Side-chain swaps in a minibinder against a Rhizobium DUF4304 domain-containing protein

Target sequence: MSGSLNRNCRLKLLMCSYSAFSVGAALPIGLKGVEMASRQEINAAIKSNVLSKLRNQGFSGSFPHLRRIGDEVVDLVTFQFDRHGGALTIEIAKCSLSGIDGPLGHTPAKNATAHHRHPIYRKRLGDHSRSSGGSDNWFSYADRGAASVADAILTRLLDDSIWNDVSPDGSETPYRK

Starting minibinder, 63 residues: MTEAQKLLANPDVRKEIEDIFDYMFGPGYSYGEDPDESDIDQYLRYFGEDALVKLYKYFKAQE

This is the structural model for those sequences.
């Protein structure tokens, strides 16, 4: 347990960096030539452009948590913003039709979210990794317009291969000695 | 007081819960439109006090 907490502390330190705003040489050109999206603009673009397409694919629920209840499995999507701004990630997972037995206890399938699954059974979607292992992926919106970010998000979510990396199986306590 | 309120009243336990949140949800998570809301207040709003107690007990049992 202490090892994972130390790793999380180092990740928190790395996430406090806003290097895009500290690059003074880019300020005059970057601010004039690229429209930066606000969090409100990103939320609006996701709600108008991404959610409608997900609902056409069978997803239901309320932003930021969506689920698609199939014949044998439930697909889970959660939108997660960086509290320091400028980026978001999308966590995907699966669970069985009986729901999730996880760290928060039992959650029925109709109420399940990706955040109810133990972190080891989730996958983060993004176009840039914050980790050397490539698993902490994020979409930056600090340097892009909202429509561009929403298009990137949708392109990733409609790529059916993302679902090959998550399984509805797994125990609440991961087998690892 | 509720069990969650007793846990959160102890500053050492509150700090342990914050570390659990960083592992469980990733550093700096935010669900809503208020990025200034504390992680614990966001969690309580979305999942409730009973879920917080279950989460804490789950991770304490791993130690």
């Amino acid at each position: 347990m202490s090892g994972s907490l130390n790793r999380n502390c180092r990740l928190k330190l790395l996430m406090c960096s806003y290097s895009a705003f500290s690059v003074g040489a880019a300020l005059p050109i970057g601010l004039k030539g690229v429209e930066m999206a606000s969090r409100q603009e990103i939320n609006a673009a996701i709600k108008s452009n991404v959610l409608s397409k997900l609902r056409n694919q069978g997803f239901s629920g309320s932003f930021p948590h969506l689920r698609r209840i199939g014949d044998e499995v439930v697909d889970l999507v959660t939108f997660q913003f960086d509290r320091h701004g400028g980026a978001l990630t999308i966590e995907i997972a699966k669970c069985s039709l009986s729901g999730i037995d996880g760290p928060l206890g039992h959650t029925p399938a109709k109420n399940a979210t990706a955040h109810h699954r133990h972190p080891i059974y989730r996958k983060r979607l993004g176009d840039h990794s914050r980790s050397s292992g490539g698993s902490d992926n994020w979409f930056s919106y600090a340097d892009r317009g909202a429509a561009s970010v929403a298009d990137a998000i949708l392109t990733r979510l409609l790529d059916d291969s993302i679902w090959n990396d998550v399984s509805p199986d797994g125990s609440e306590t991961p087998y690892r000695k | 007081m509720t069990e969650a309120q007793k846990l959160l009243a102890n500053p050492d336990v509150r700090k342990e819960i914050e570390d659990i949140f960083d592992y469980m949800f990733g550093p700096g998570y935010s669900y809503g439109e208020d990025p200034d809301e504390s992680d614990i207040d966001q969690y309580l709003r979305y999942f409730g006090e009973d879920a917080l107690v279950k989460l804490y007990k789950y991770f304490k049992a791993q130690e």

All structures and outcomes described here were predicted by computation, with effects judged at the binding interface, and none was measured.

Round 1. Weaker binding was computed for F25H, in binder helix 2, and the starting design remained the parent sequence. F25 had rested against target H115 while its backbone hydrogen-bonded to target Q80 and R124. With histidine, the binder could not be placed reliably, suggesting that this site needed a larger, less polar ring than imidazole.

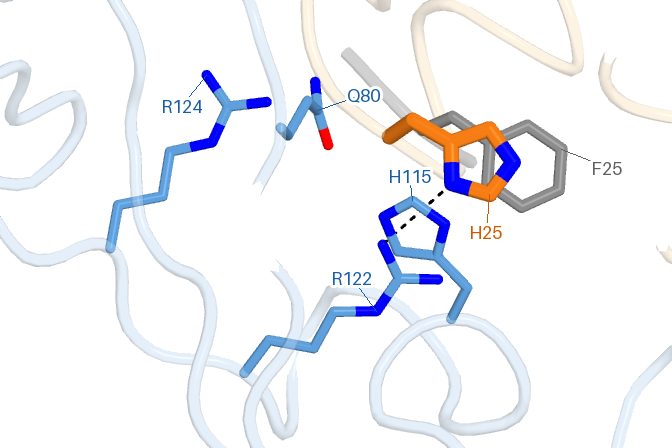
F25H with target Q80, H115, R122 and R124, showing the old side chain in gray, the new one in orange and target residues in blue. Dashes in these pictures mark polar contacts in a single prediction; the discussion ignores those that don't recur across predictions.

Round 2. With the loop swap P35Y, binding was predicted to be better, and the variant became the parent sequence. The backbone of P35 had hydrogen-bonded to target R83, whereas Y35 found no lasting partner. The binder shifted, bringing its L55 against target L104. Binder F25 and Y31 lost their hydrogen bonds to target R124 and H115, respectively, and binder S30 stopped packing against target F81. These contacts did not explain the gain.

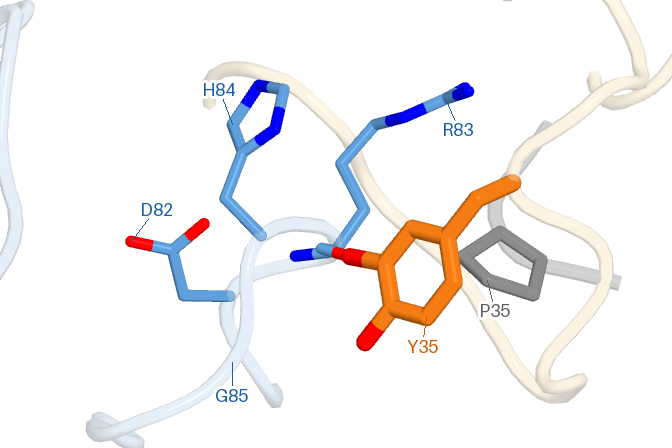
P35Y near target D82, R83, H84 and G85, with the old binder superposed on the new pose.

Round 3. The predicted verdict on the loop swap E33V was an equivalent binder, and it was not kept. In the parent sequence, E33 only grazed target R39, and valine made no persistent contact in the shifted complex. The negative charge apparently contributed little in this background.

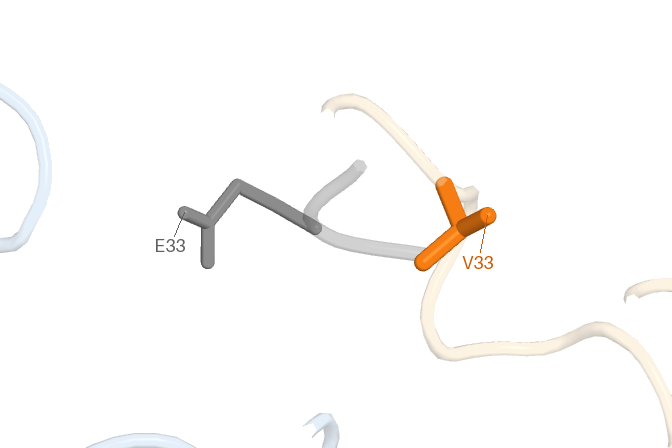
E33V, with the old binder superposed on the new pose and no target residue close enough to draw.

Round 4. F25Y seemed binding-neutral in the model, so F25 stayed. Tyrosine preserved the packing against target H115 and the backbone hydrogen bond to target Q80. It added a side-chain bond to the H115 backbone and a backbone bond to target R124. As the binder moved, its S30 met target F81, and its Y31 packed and hydrogen-bonded with target H115. The shared six-membered ring probably mattered most, since the extra contacts brought no predicted benefit.

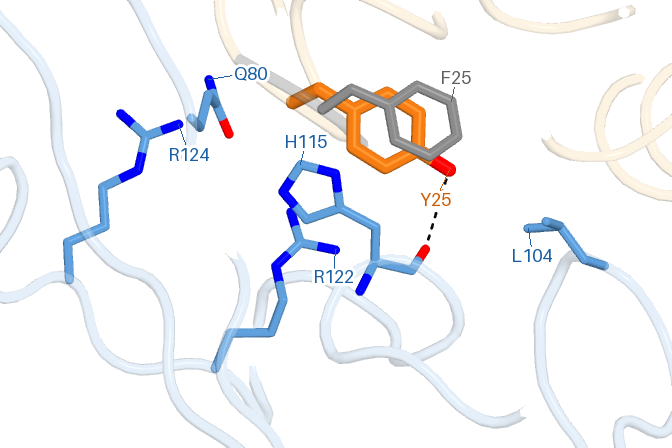
F25Y with target Q80, L104, H115, R122 and R124.

Round 5. Computed binding was weaker for the loop swap S38V, which was dropped. S38 had only brushed target R83, yet the variant gave no dependable complex. So faint a contact did not explain the loss, although a hydrophobic, beta-branched side chain may have suited the loop poorly.

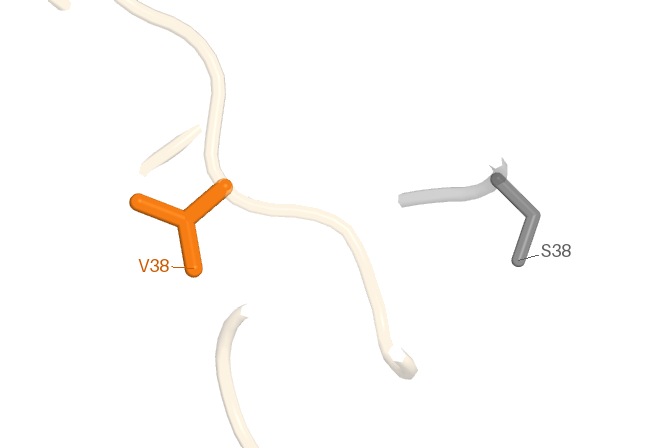
S38V superposed on the earlier pose, with no target residue close enough to draw.

Round 6. With E16L, in helix 2, binding was expected to be comparable, and the parent sequence stood. Neither glutamate nor leucine engaged the target consistently. Although the binder shifted, the added hydrophobic surface apparently had nothing on the target to pack against.

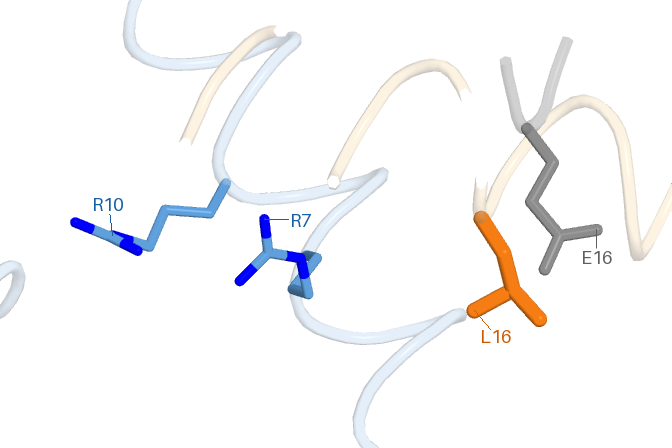
E16L with target R7 and R10.

Round 7. F59D, in helix 4, was predicted to give a severely impaired binder and was discarded. F59 had lightly touched target P103 and H118, and the aspartate variant had no reliable placement. Those light contacts alone hardly explained the loss. The ring may also have supported the binder's own packing, a role ill suited to a short, charged side chain.

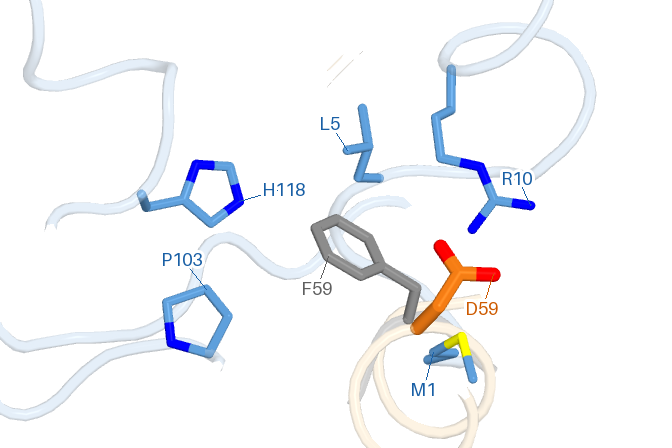
F59D superposed on the earlier pose, with target M1, L5, R10, P103 and H118.

Round 8. L55F, also in helix 4, seemed to hurt modelled binding greatly and was not kept. L55 had packed against P103 and L104 in a target loop, but no convincing complex emerged with phenylalanine. Both side chains are hydrophobic, so the likelier difficulty was the bulk of a rigid ring so close to that loop.

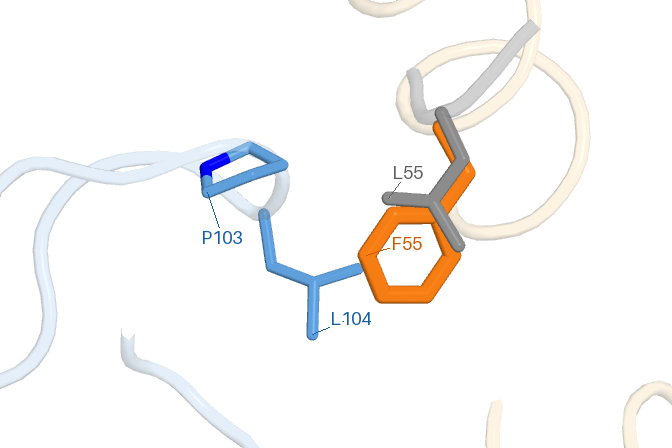
L55F superposed on the earlier pose, with target P103 and L104.

Round 9. Tighter binding was computed for L55A, which joined P35Y in the parent sequence. Leucine's packing against target P103 and L104 gave way to a hydrogen bond between the backbones of binder A55 and target P103. In the new pose, binder M24 reached target L104, while binder F25 packed against target R122 and regained its backbone bond to target R124. The small side chain probably let helix 4 sit closer to the target loop.

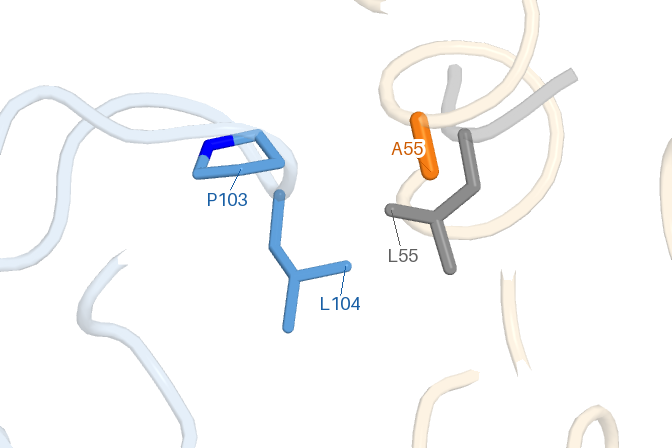
L55A with target P103 and L104.

Round 10. With Y29W and K54N together, binding was predicted to be far better, and both were carried forward. In the binder loop, Y29 had lain against target Q80 and H115, and W29 retained only Q80 in the shifted complex. In helix 4, K54 had packed against target L104. N54 kept that contact, reached target G105 and hydrogen-bonded to the L104 backbone, an interaction well suited to a short amide. Neither swap was tried alone, so the gain could not be assigned to either.

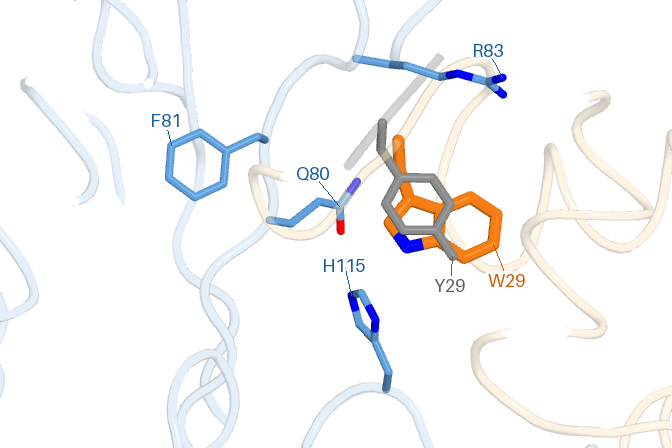
Y29W with target Q80, F81, R83 and H115.

Round 11. The predicted verdict on Y43V, in helix 3, was an improved binder, and it entered the parent sequence. Y43 had no sustained target contact by this stage, nor did V43. Elsewhere, binder S30 and Y35 gained packing against target F81 and R39, respectively, and binder E33 formed a salt bridge with target K47, while binder Y58 left target G102. The benefit was presumably indirect.

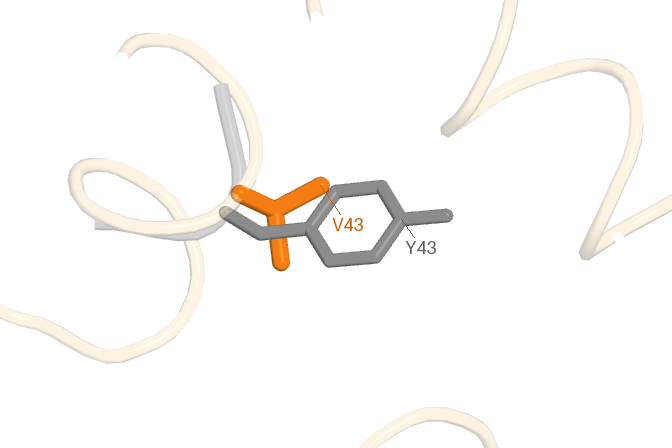
Y43V, with the old binder superposed on the new pose and no target residue close enough to draw.

Round 12. S38D appeared neutral for predicted binding and was not adopted. Serine had skimmed target R83, and aspartate made no steady contact despite its complementary charge. Binder S30 gained a hydrogen bond to target R39, and binder F47 met target H115. Binder Y23 left target L14 and M15, and binder E37 lost its backbone bond to target R83. Taken with S38V, this suggested a preference for small polar residues here.

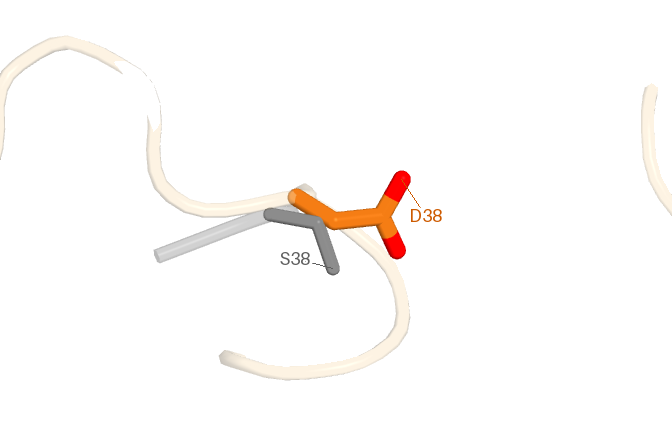
S38D, with no target residue close enough to draw.

Round 13. Computed binding was essentially unaltered by E63Q, and the parent sequence was retained. The binder's terminal glutamate had been in marginal contact with target M1 and S2, and glutamine had no stable partner, so this charge appeared dispensable. Binder S30 gained a hydrogen bond to target R39, while binder Y23 parted from target L14 and M15, and binder E33 from target K47.

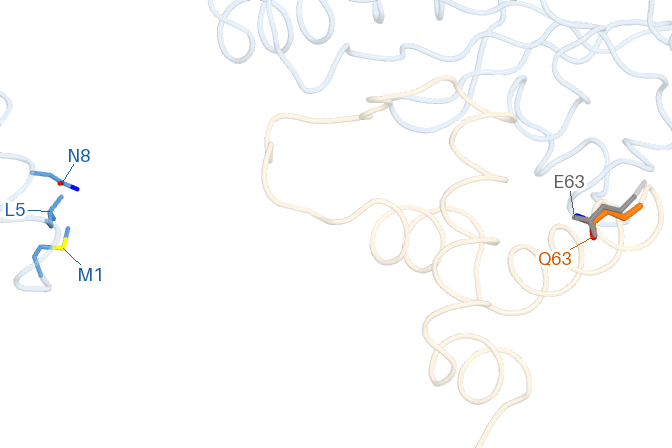
E63Q with target M1, L5 and N8.

Round 14. With Y58M, in helix 4, binding was expected to be poorer, so Y58 stayed. Tyrosine had spanned target P103 and H118, whereas methionine reached only P103. The binder shifted, its Y23 losing target L14 and M15 and its E33 losing target K47. New packing of binder F25 against target R122, and hydrogen bonds from binder N54 to the backbones of target G102 and P103, did not compensate. A flat ring probably bridged the proline and histidine better than a flexible chain.

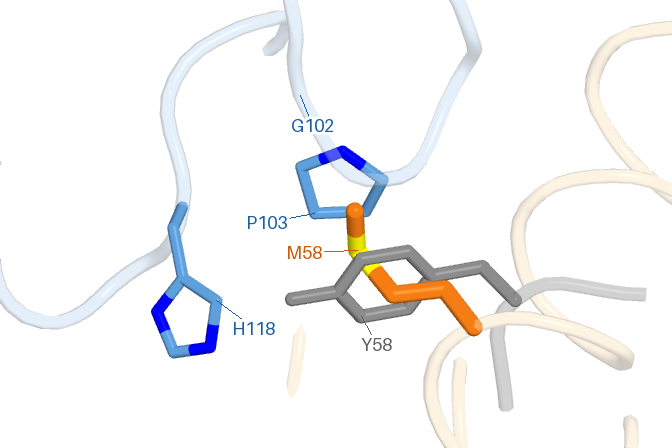
Y58M with target G102, P103 and H118.

Round 15. Y23I, in helix 2, was modelled as an equivalent binder and was set aside. Y23 had contacted target L14, M15, H118 and P119, while isoleucine merely grazed P119. In the altered pose, binder E33 met target N43, binder M24 left target P119 and binder F59 left target P103. The contacts did not explain why losing so much packing was tolerated.

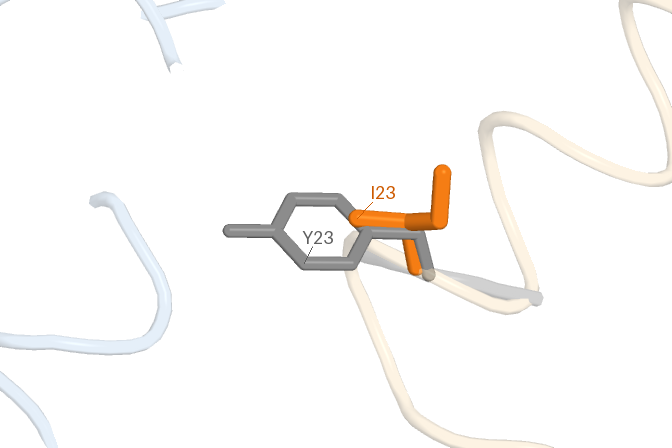
Y23I, with the old binder superposed on the new pose and no target residue close enough to draw.

Round 16. The loop swap Y31I seemed to hurt predicted binding and was dropped. Y31 had packed against target P64, H65 and H115 and hydrogen-bonded to H115. Isoleucine kept only the H115 packing. As the binder moved, its S30 bonded to target R39, its F47 met target H115 and its Y23 left target L14 and M15. The site probably favored tyrosine's reach, its hydroxyl or both.

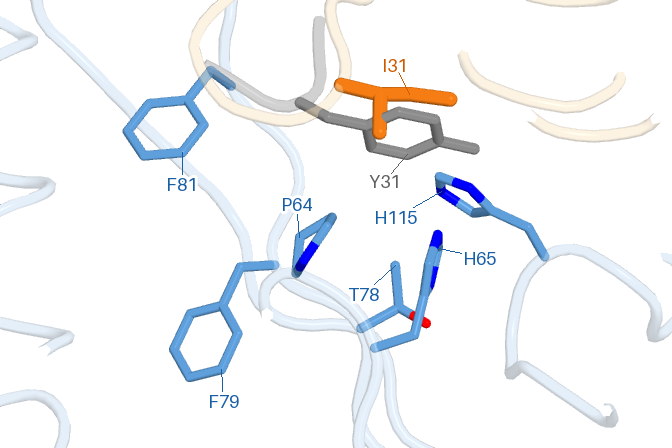
Y31I with target P64, H65, T78, F79, F81 and H115.

Round 17. Far weaker binding was computed for N54I with A55F, and neither was kept. Binder N54 had packed against target L104 and G105 and bonded to the L104 backbone, and binder A55 had shared a backbone hydrogen bond with target P103. The variant could not be positioned with confidence. Isoleucine lacks the hydrogen-bonding amide, and phenylalanine had already fared badly at position 55, but their contributions were not separated.

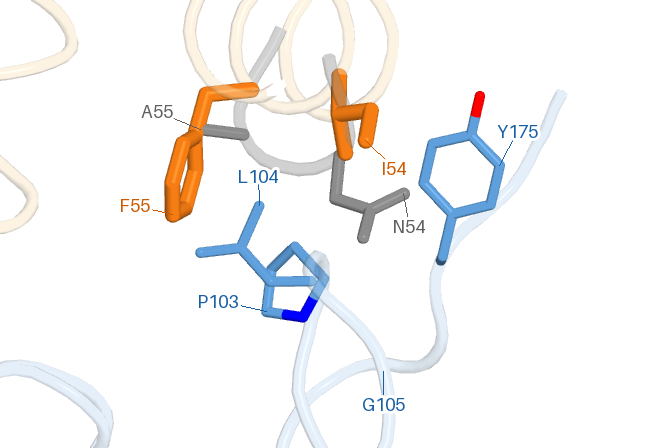
N54I and A55F with target P103, L104, G105 and Y175.

The best design overall came from round 11 and carried Y29W, P35Y, Y43V, K54N and L55A. It was predicted to bind far better than the starting design, and its interface was modelled with confidence.

Final sequence: MTEAQKLLANPDVRKEIEDIFDYMFGPGWSYGEDYDESDIDQVLRYFGEDALVNAYKYFKAQE

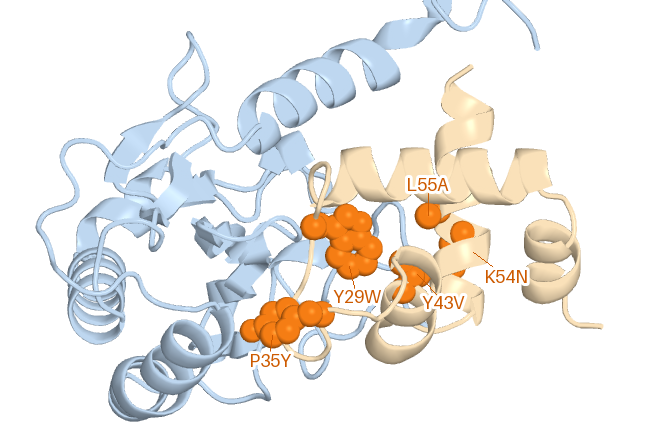
The final complex, with the target in pale blue, the binder in pale orange and side chains that differ from the start as orange spheres.

At the target loop spanning P103 to G105, the predictions favored a binder helix close enough for hydrogen bonds to the backbone. Alanine at binder position 55 outperformed leucine, and asparagine at 54 was favored jointly with tryptophan at 29, which lay against target Q80. Aromatic residues were preferred at binder positions 58 and 59, both against target P103, with Y58 also reaching target H118.

Around target H115, the predictions favored phenylalanine or tyrosine at binder position 25 and tyrosine at 31, which extended to target P64 and H65. The final model also placed binder M24 against target P103, L104 and P119, paired the backbones of binder G28 and S30 with target R83 and F81, and joined binder D39 to target R83 by a salt bridge, although these binder positions were never varied. Tyrosine at binder position 35 and valine at 43 helped for unclear reasons, while positions 16, 23, 33 and 63 tolerated the swaps tried.

The predictions argued most strongly against a bulky ring at binder position 55 and aspartate at 59. They also disfavored histidine at 25, valine at 38 and the nonaromatic replacements tried at 31 and 58.